The site on this DUF4404 domain-containing protein from Oceanospirillaceae posed an awkward chemical problem. Its helices and connecting loop were rich in glutamine, glutamate and other polar residues, with few hydrophobic side chains among them, so a binder had to compete with water for most of its contacts. The binder was an antibody Fv. All structures and outcomes here were computed, not measured by experiment.

Target: MPETAIKEQLQALHQALGEHPELDNETKQLMQQVAQDIENMEQGDASDIAAGLKEQVIHFDNDHPTLAAVVRQIIDTLGRIGV

Starting design: VH: EVQLVESGGGLVQPGGSLRLSCAASGFILSKEQMNWVRQAPGKGLEWVGEIGKIGPYDTTHYAESVKGRFTISRDDSKNSLYLQMNSLKTEDTAVYYCARDDFPLIRAAEGPKYEVPWGQGTTVTVSS VL: DIVMTQTPLSLSVTPGQPASISCKSSQSLLNSKGRNLLNWVLQKPGQSPQRLIYEASNRDSGVPDRFSGSGSGTDFTLKISRVEAEDVGVYYCMQDYKPPTFGQGTKLEIK

In silico complex, binder last:
Amino acid sequence: MPETAIKEQLQALHQALGEHPELDNETKQLMQQVAQDIENMEQGDASDIAAGLKEQVIHFDNDHPTLAAVVRQIIDTLGRIGV
Amino acid sequence: EVQLVESGGGLVQPGGSLRLSCAASGFILSKEQMNWVRQAPGKGLEWVGEIGKIGPYDTTHYAESVKGRFTISRDDSKNSLYLQMNSLKTEDTAVYYCARDDFPLIRAAEGPKYEVPWGQGTTVTVSS
Amino acid sequence: DIVMTQTPLSLSVTPGQPASISCKSSQSLLNSKGRNLLNWVLQKPGQSPQRLIYEASNRDSGVPDRFSGSGSGTDFTLKISRVEAEDVGVYYCMQDYKPPTFGQGTKLEIK
Repeated sequence: MPETAIKEQLQALHQALGEHPELDNETKQLMQQVAQDIENMEQGDASDIAAGLKEQVIHFDNDHPTLAAVVRQIIDTLGRIGV
Repeated sequence: EVQLVESGGGLVQPGGSLRLSCAASGFILSKEQMNWVRQAPGKGLEWVGEIGKIGPYDTTHYAESVKGRFTISRDDSKNSLYLQMNSLKTEDTAVYYCARDDFPLIRAAEGPKYEVPWGQGTTVTVSS
Repeated sequence: DIVMTQTPLSLSVTPGQPASISCKSSQSLLNSKGRNLLNWVLQKPGQSPQRLIYEASNRDSGVPDRFSGSGSGTDFTLKISRVEAEDVGVYYCMQDYKPPTFGQGTKLEIK
């Protein structure tokens, strides 16, 4: 169940990034590294990944609300895995 | 040794198609943001497009001048990048380079990001 | 997109004399970590481009210390303290804060 939700969220992230060609490379690199971290995640990693995303998502809220929404869903999903 | 080698260039008529290849060695191409950049004869450098990866998905973006005509893809098993060029125009005549995005790492998981030298490029000539 | 403007577009220099190239961007290249994502690239005659300076002021490995970069935000400068014959070519500033864009190039020639 959490694994299926993560796949859906990664697909949504991919679509959101495709809709924002103007996005800065730092944000794109962060999303790509987070996706890689999620794919390679071991038990206990989810909360650290979620905390890093929480710090970054505030930079998207005004300029990229669709991307921010997707990132917040990933944060929520990671919170459920970390429990 | 870290290396990028472009190939597949040639002479083609306007409206034709051509596929360029870029073989990477010394790093895992699928872990990187990769770009195509071109240089028309006697002109400066122009970004063509990029490809990155989100999970199993490739995320691509293109310069407006090539959007809808060019497609970037990759084959992870061959550690190779491709540029499919359709509906070619004379203004697409250029030397084409692939390049890795050497943007500074946000996280220190892989350490400092080193430059991947540009290859020699591959020449595309679109002429009637 | 971020427009990069170089001046001058051509430079003819006596060997041993200094050279200076200006680059201005249409928006700030300073990222969230305080790094200026501005590169200087040299294309020598008949060769592929090669990076000289990354993050505005850091020399790549093997780049002579007569090359120095400076600037922040939107205004950047490349300086060559003593031009040598091997320095001929076209110098580009390039930003990678967003999808890369390049200045028009500055052709450096020896007088």

Numbering is sequential along each chain. Binder residues are labelled heavy or light, and unlabelled residues belong to the target.

The first candidate, heavy Y57L+P104V, diminished predicted binding relative to the start. In CDR-H2, heavy Tyr57 had rested against Gln11 and His14, whereas leucine found no lasting partner. Heavy Val104 gained a backbone hydrogen bond to Gln29, but packing on Leu17 and Glu26 was lost elsewhere, and the losses apparently outweighed the gain.

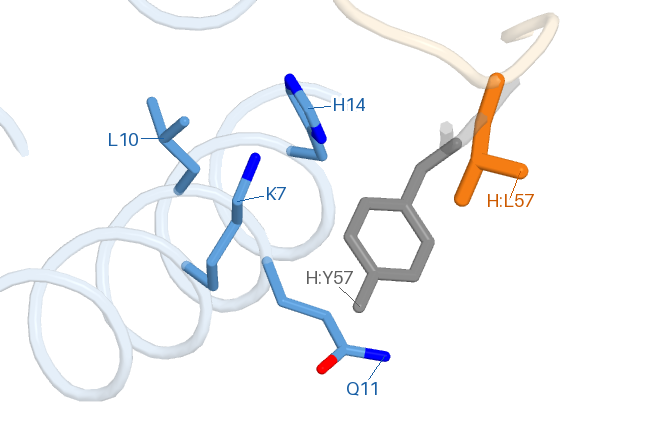
Heavy Y57L beside Lys7, Leu10, Gln11 and His14, with the old side chain gray, the new one orange and target residues blue. Here and below, any dashes link polar atoms that lie close in one sampled model; the text counts only contacts that most of the models share.

Light N31T looked like a worse binder than the start in the prediction. In CDR-L1, light Asn31 had lain against Glu26. With threonine the complex could not be placed reliably, so a poor fit of the branched side chain was only a guess.

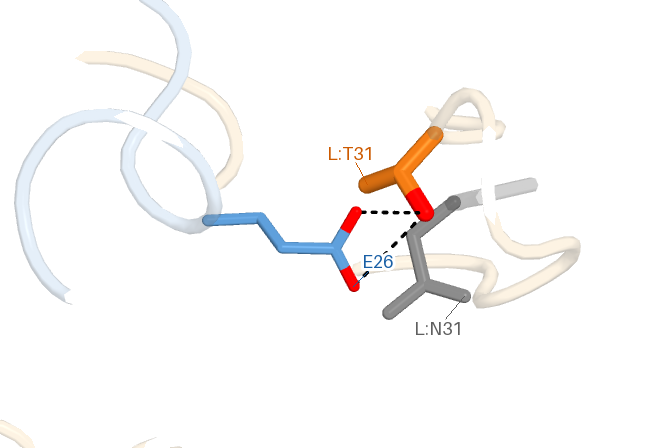
Light N31T beside Glu26.

Adding heavy I54M + light L37R was predicted to tighten binding, and both were carried forward. Heavy Met54 kept the isoleucine's contacts with Leu13, His14, Leu17, Gln32 and Ala35, though not Met31, while light position 37 had no steady partner before or after. Flexible methionine may have suited this partly hydrophobic patch, or arginine the acidic surface, but the contacts did not explain the gain.

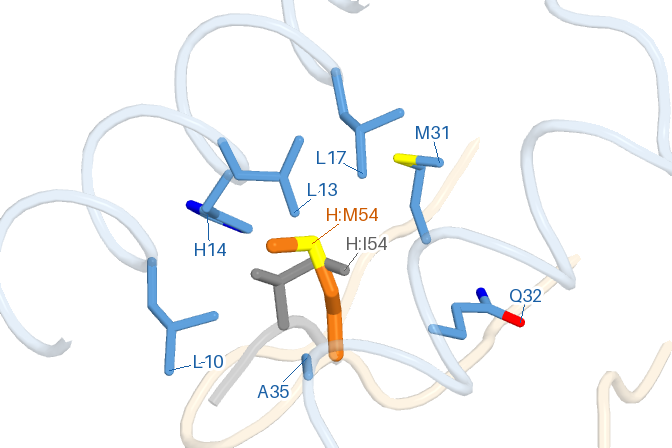
Heavy I54M among Leu13, His14, Leu17, Met31, Gln32 and Ala35.

For light S32R+K98Y, the modelled interface bound far worse than that of the best design so far. Light Ser32 had hydrogen-bonded to Glu26 through both side chain and backbone, and light Lys98 had contacted Asp24 and Asn25. No dependable pose emerged to show which bulky replacement mattered.

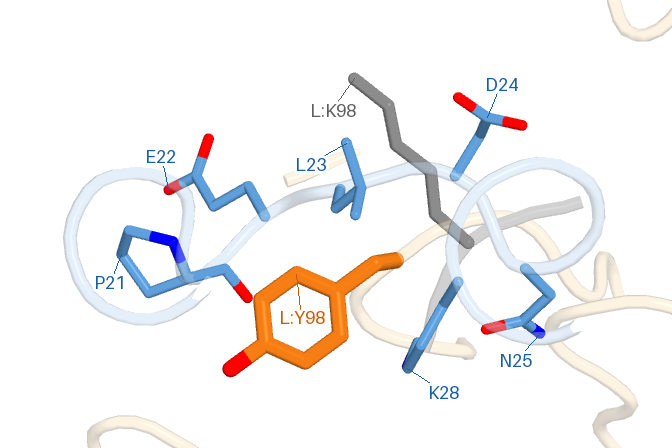
Light K98Y, laid onto the earlier design's pose, near Glu22, Asp24 and Asn25.

With heavy E50Y + light S32N, binding was expected to fall steeply. Tyrosine removed the charge that had paired heavy Glu50 with Lys28, and asparagine replaced the hydroxyl that held Glu26. Either could have hurt, but the resulting geometry was uncertain.

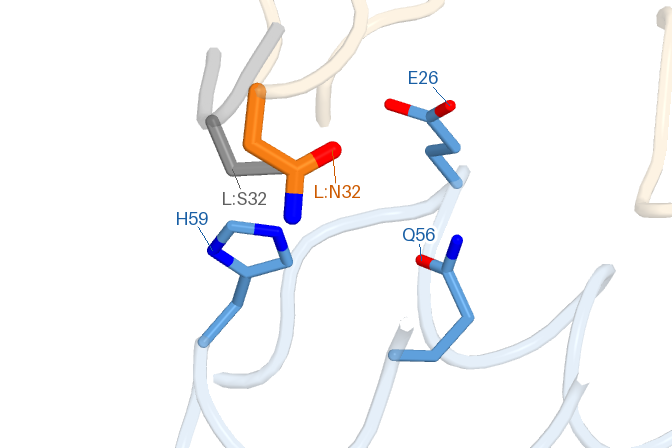
Light S32N near Glu26, Gln56 and His59.

Against the best design so far, heavy K53L ranked far lower for predicted binding. Heavy Lys53 had only grazed Gln32, yet leucine left no convincing binding mode. So faint a contact could not explain this, though the lost positive charge might have mattered against an acidic target.

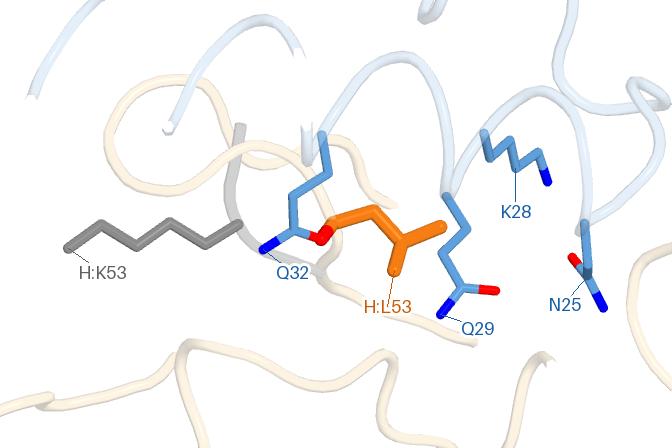
Heavy K53L near Asn25, Lys28, Gln29 and Gln32.

The next candidate, light S32A, reduced computed binding. Both hydrogen bonds from light Ser32 to Glu26 disappeared, and alanine merely brushed Glu26 and His59. Since only a hydroxyl had been removed, that group probably also helped to position the backbone against the carboxylate.

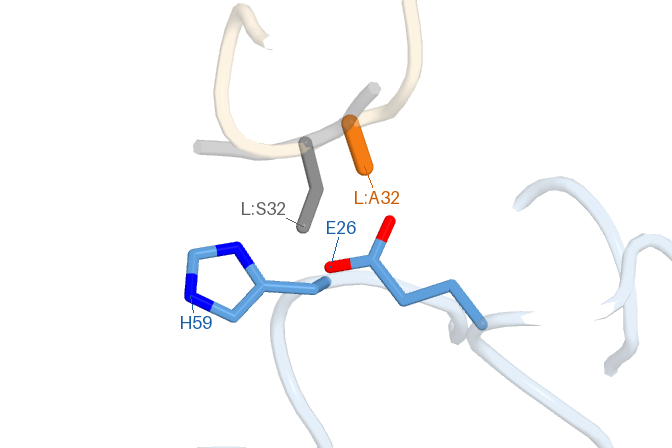
Light S32A beside Glu26 and His59.

As modelled, heavy Y57I+F103M looked like a much poorer binder than the best design so far. Heavy Met103 in CDR-H3 preserved the phenylalanine's packing against Asn25 and Gln29, while heavy Ile57 kept His14 but lost Gln11. That cast suspicion on the missing tyrosine, without isolating it.

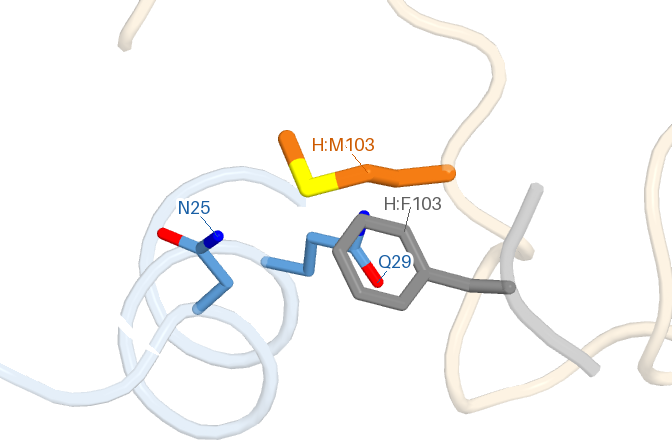
Heavy F103M beside Asn25 and Gln29.

Introducing heavy K53T was predicted to make binding much weaker. As with leucine, the complex had no trustworthy pose, although the lysine had scarcely reached Gln32. A small polar residue thus served no better than a greasy one, suggesting that lysine's charge or length counted.

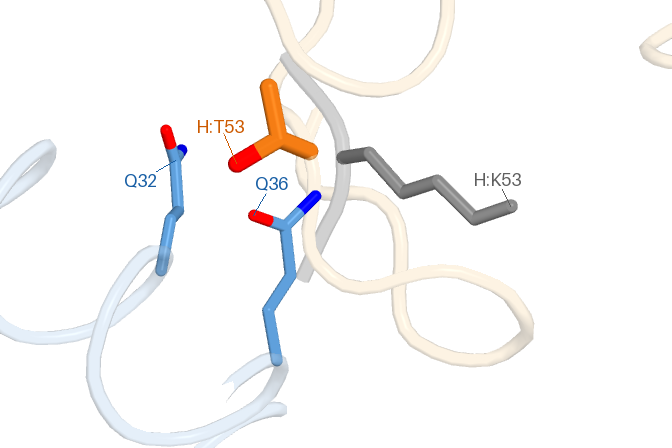
Heavy K53T near Gln32 and Gln36.

For heavy G55H+Y57R, the computed interface bound far worse. Heavy His55 leaned on Glu39, which glycine had hardly touched, and heavy Arg57 packed against His14 and made a backbone hydrogen bond to it, but gave up Gln11. The new contacts may not have repaid the loss of the tyrosine ring or of glycine's backbone freedom.

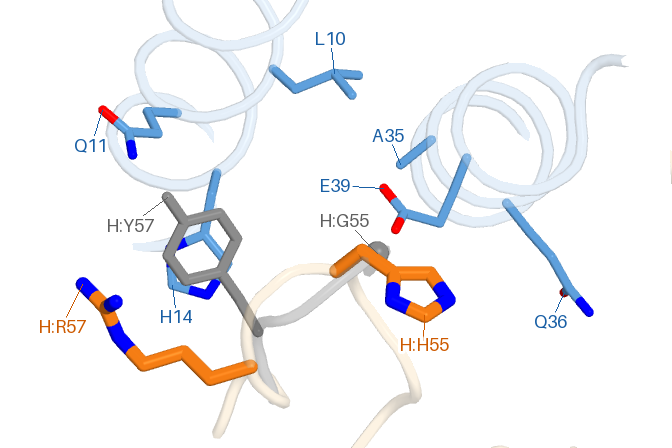
Heavy G55H+Y57R with Leu10, Gln11, His14, Ala35, Gln36 and Glu39.

With heavy Y57S, binding was expected to drop far below that of the best design so far. Serine lost Gln11 and kept only a glancing contact with His14. This single mutation gave the clearest evidence that the helix there favored a broad aromatic face.

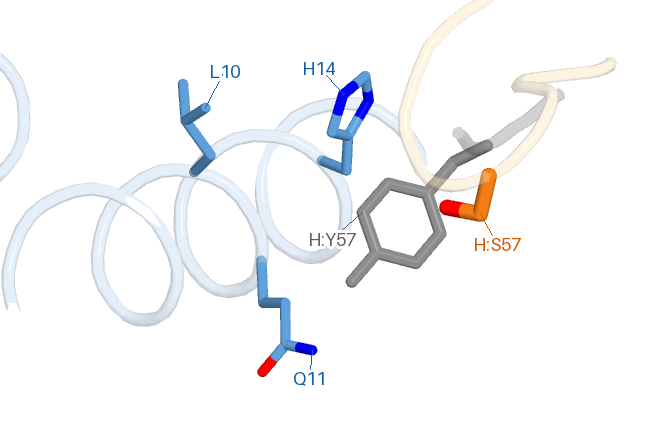
Heavy Y57S beside Leu10, Gln11 and His14.

Light S32K ranked below the best design so far for predicted binding. Lysine settled against His59 and forfeited both of the serine's hydrogen bonds to Glu26. A complementary charge on a long side chain was apparently no substitute for a short, well-placed donor.

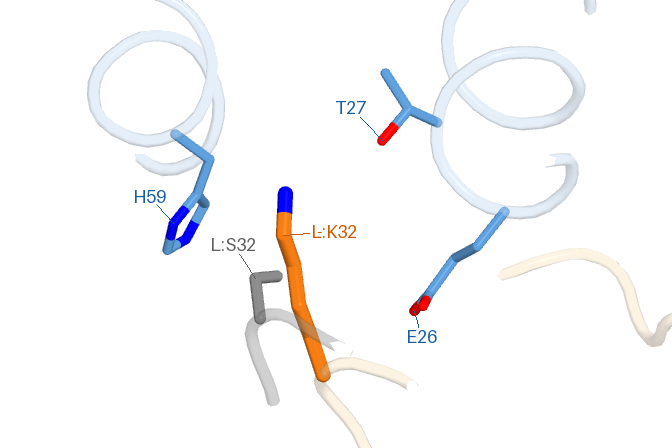
Light S32K near Glu26, Thr27 and His59.

Heavy G52I came next, and it enhanced predicted binding and was kept. Glycine had only skimmed Gln32, whereas isoleucine packed against both Lys28 and Gln32, probably filling a gap beside their aliphatic stems. Nearby, heavy Lys53 gained a salt bridge to Glu39, heavy Tyr57 reached Leu10, and heavy Met54 traded His14 and Ala35 for Met31.

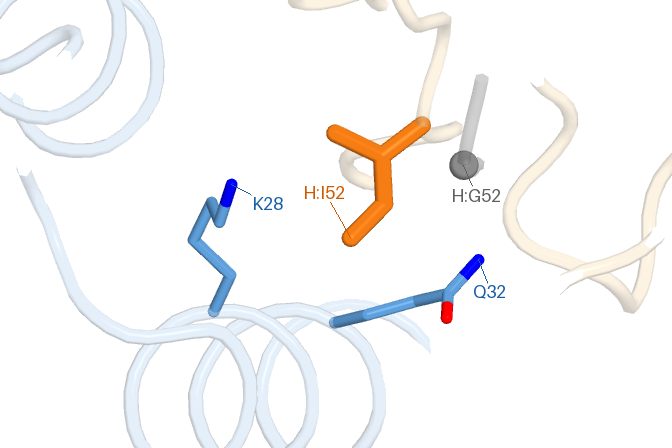
Heavy G52I beside Lys28 and Gln32.

Heavy G55R + light D96T looked, in the prediction, like a far worse binder than this new best design. Heavy Arg55 formed a salt bridge to Glu39, but heavy Lys53 lost its own, so one ion pair seemingly just displaced another. Heavy Tyr57 left Leu10 while gaining a hydrogen bond to Gln11, and light Thr96 retained the aspartate's backbone bond to Asn25. These exchanges did not account for so large a drop.

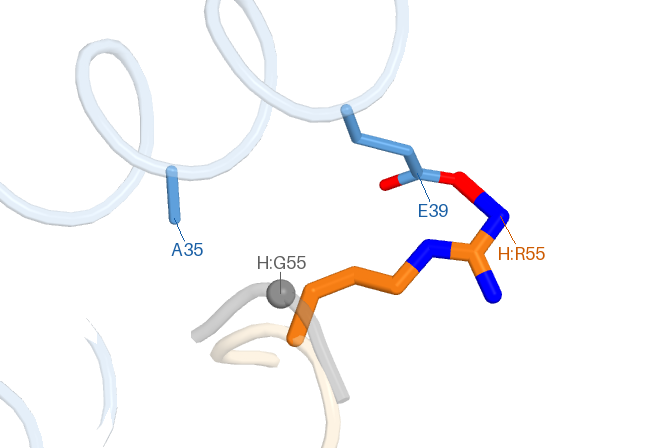
Heavy G55R beside Ala35 and Glu39.

Adding heavy D101Q+F103N was expected to make binding tighter, and the pair was retained. Heavy Gln101 packed against Asn25, which aspartate had only brushed. Heavy Asn103 lay against Gln29, and the backbone hydrogen bond to that residue passed from heavy Phe103 to heavy Asp102. Heavy Gln33 also gained hydrogen bonds to Asn25 and Gln29. Amides both donate and accept, which plausibly suited this amide-rich patch enough to offset contacts lost at Leu13 and Glu26.

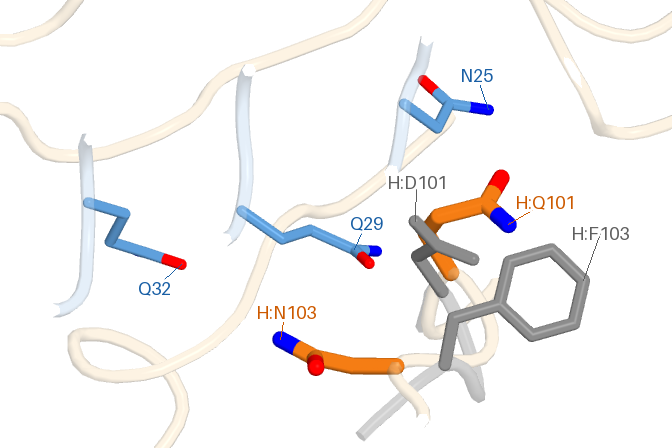
Heavy D101Q+F103N with Asn25, Gln29 and Gln32.

For heavy S30T+Q33N, the modelled interface bound worse than that of the best design so far. In CDR-H1, heavy Thr30 lost the serine's faint contact with Gln32, and heavy Asn33 bonded to Gln32 instead of Asn25 and Gln29, perhaps being too short to bridge them. Salt bridges from heavy Lys53 to Glu39 and from light Arg37 to Glu26, both present by then, also disappeared.

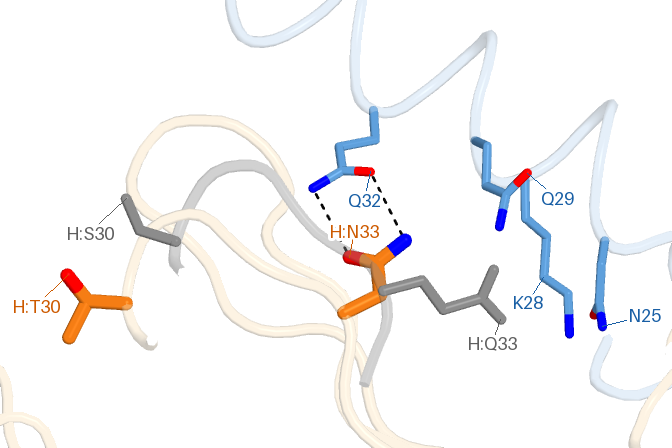
Heavy S30T+Q33N with Asn25, Lys28, Gln29 and Gln32.

With heavy E50I+G55N, binding was expected to decrease sharply. Heavy Ile50 could not replace the salt bridge to Lys28. Heavy Asn55 hydrogen-bonded to Glu39, but heavy Lys53 lost that partner, and heavy Gln33 lost its bonds to Asn25 and Gln29. The polar network appeared to have given up more than it gained.

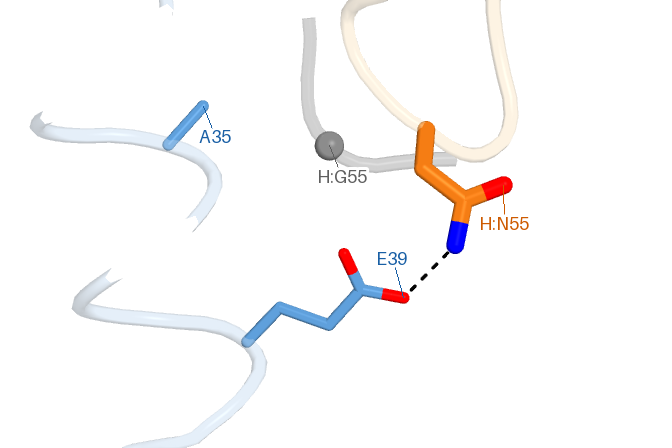
Heavy G55N beside Ala35 and Glu39.

The best design overall carried heavy G52I+I54M+D101Q+F103N and light L37R. It was predicted to bind far better than the start, with moderate confidence in its modelled interface.

Final design: VH: EVQLVESGGGLVQPGGSLRLSCAASGFILSKEQMNWVRQAPGKGLEWVGEIIKMGPYDTTHYAESVKGRFTISRDDSKNSLYLQMNSLKTEDTAVYYCARQDNPLIRAAEGPKYEVPWGQGTTVTVSS VL: DIVMTQTPLSLSVTPGQPASISCKSSQSLLNSKGRNRLNWVLQKPGQSPQRLIYEASNRDSGVPDRFSGSGSGTDFTLKISRVEAEDVGVYYCMQDYKPPTFGQGTKLEIK

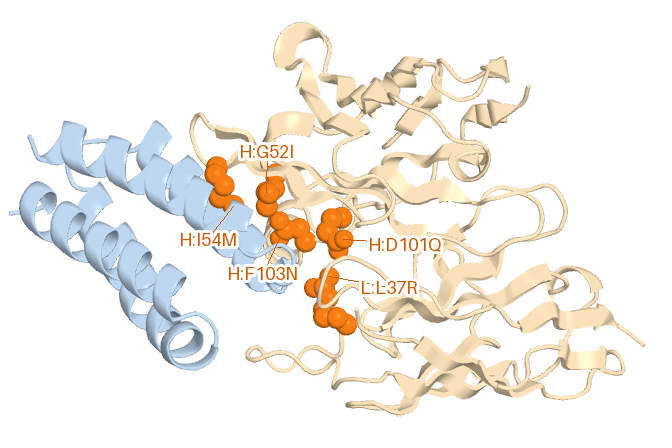
The whole final complex, with the target pale blue, the binder pale orange and side chains that differ from the start as orange spheres.

For this target, the predictions favored a hydrophobic CDR-H2 patch surrounded by well-placed polar partners. The patch comprised an aromatic heavy Tyr57 against Leu10, Gln11 and His14, with aliphatic heavy Ile52 and heavy Met54 covering Leu17, Lys28, Met31 and Gln32. Around it, the preference was for an acid at heavy 50 facing Lys28, lysine at heavy 53 facing Glu39, and amides at heavy 33, 101 and 103 facing Asn25 and Gln29. Heavy Thr59 and heavy His61 added hydrogen bonds along the His14 helix. On the light chain, donors and basic residues at 31, 33, 35 and 37 surrounded Glu26, while the backbone of 96 to 98 held Asn25.

The predictions disfavored replacing heavy Tyr57, heavy Lys53, light Asn31 or light Ser32. They also argued against removing heavy Glu50, shortening heavy Gln33 or building out heavy Gly55 toward Glu39, although those changes were only ever seen alongside another mutation.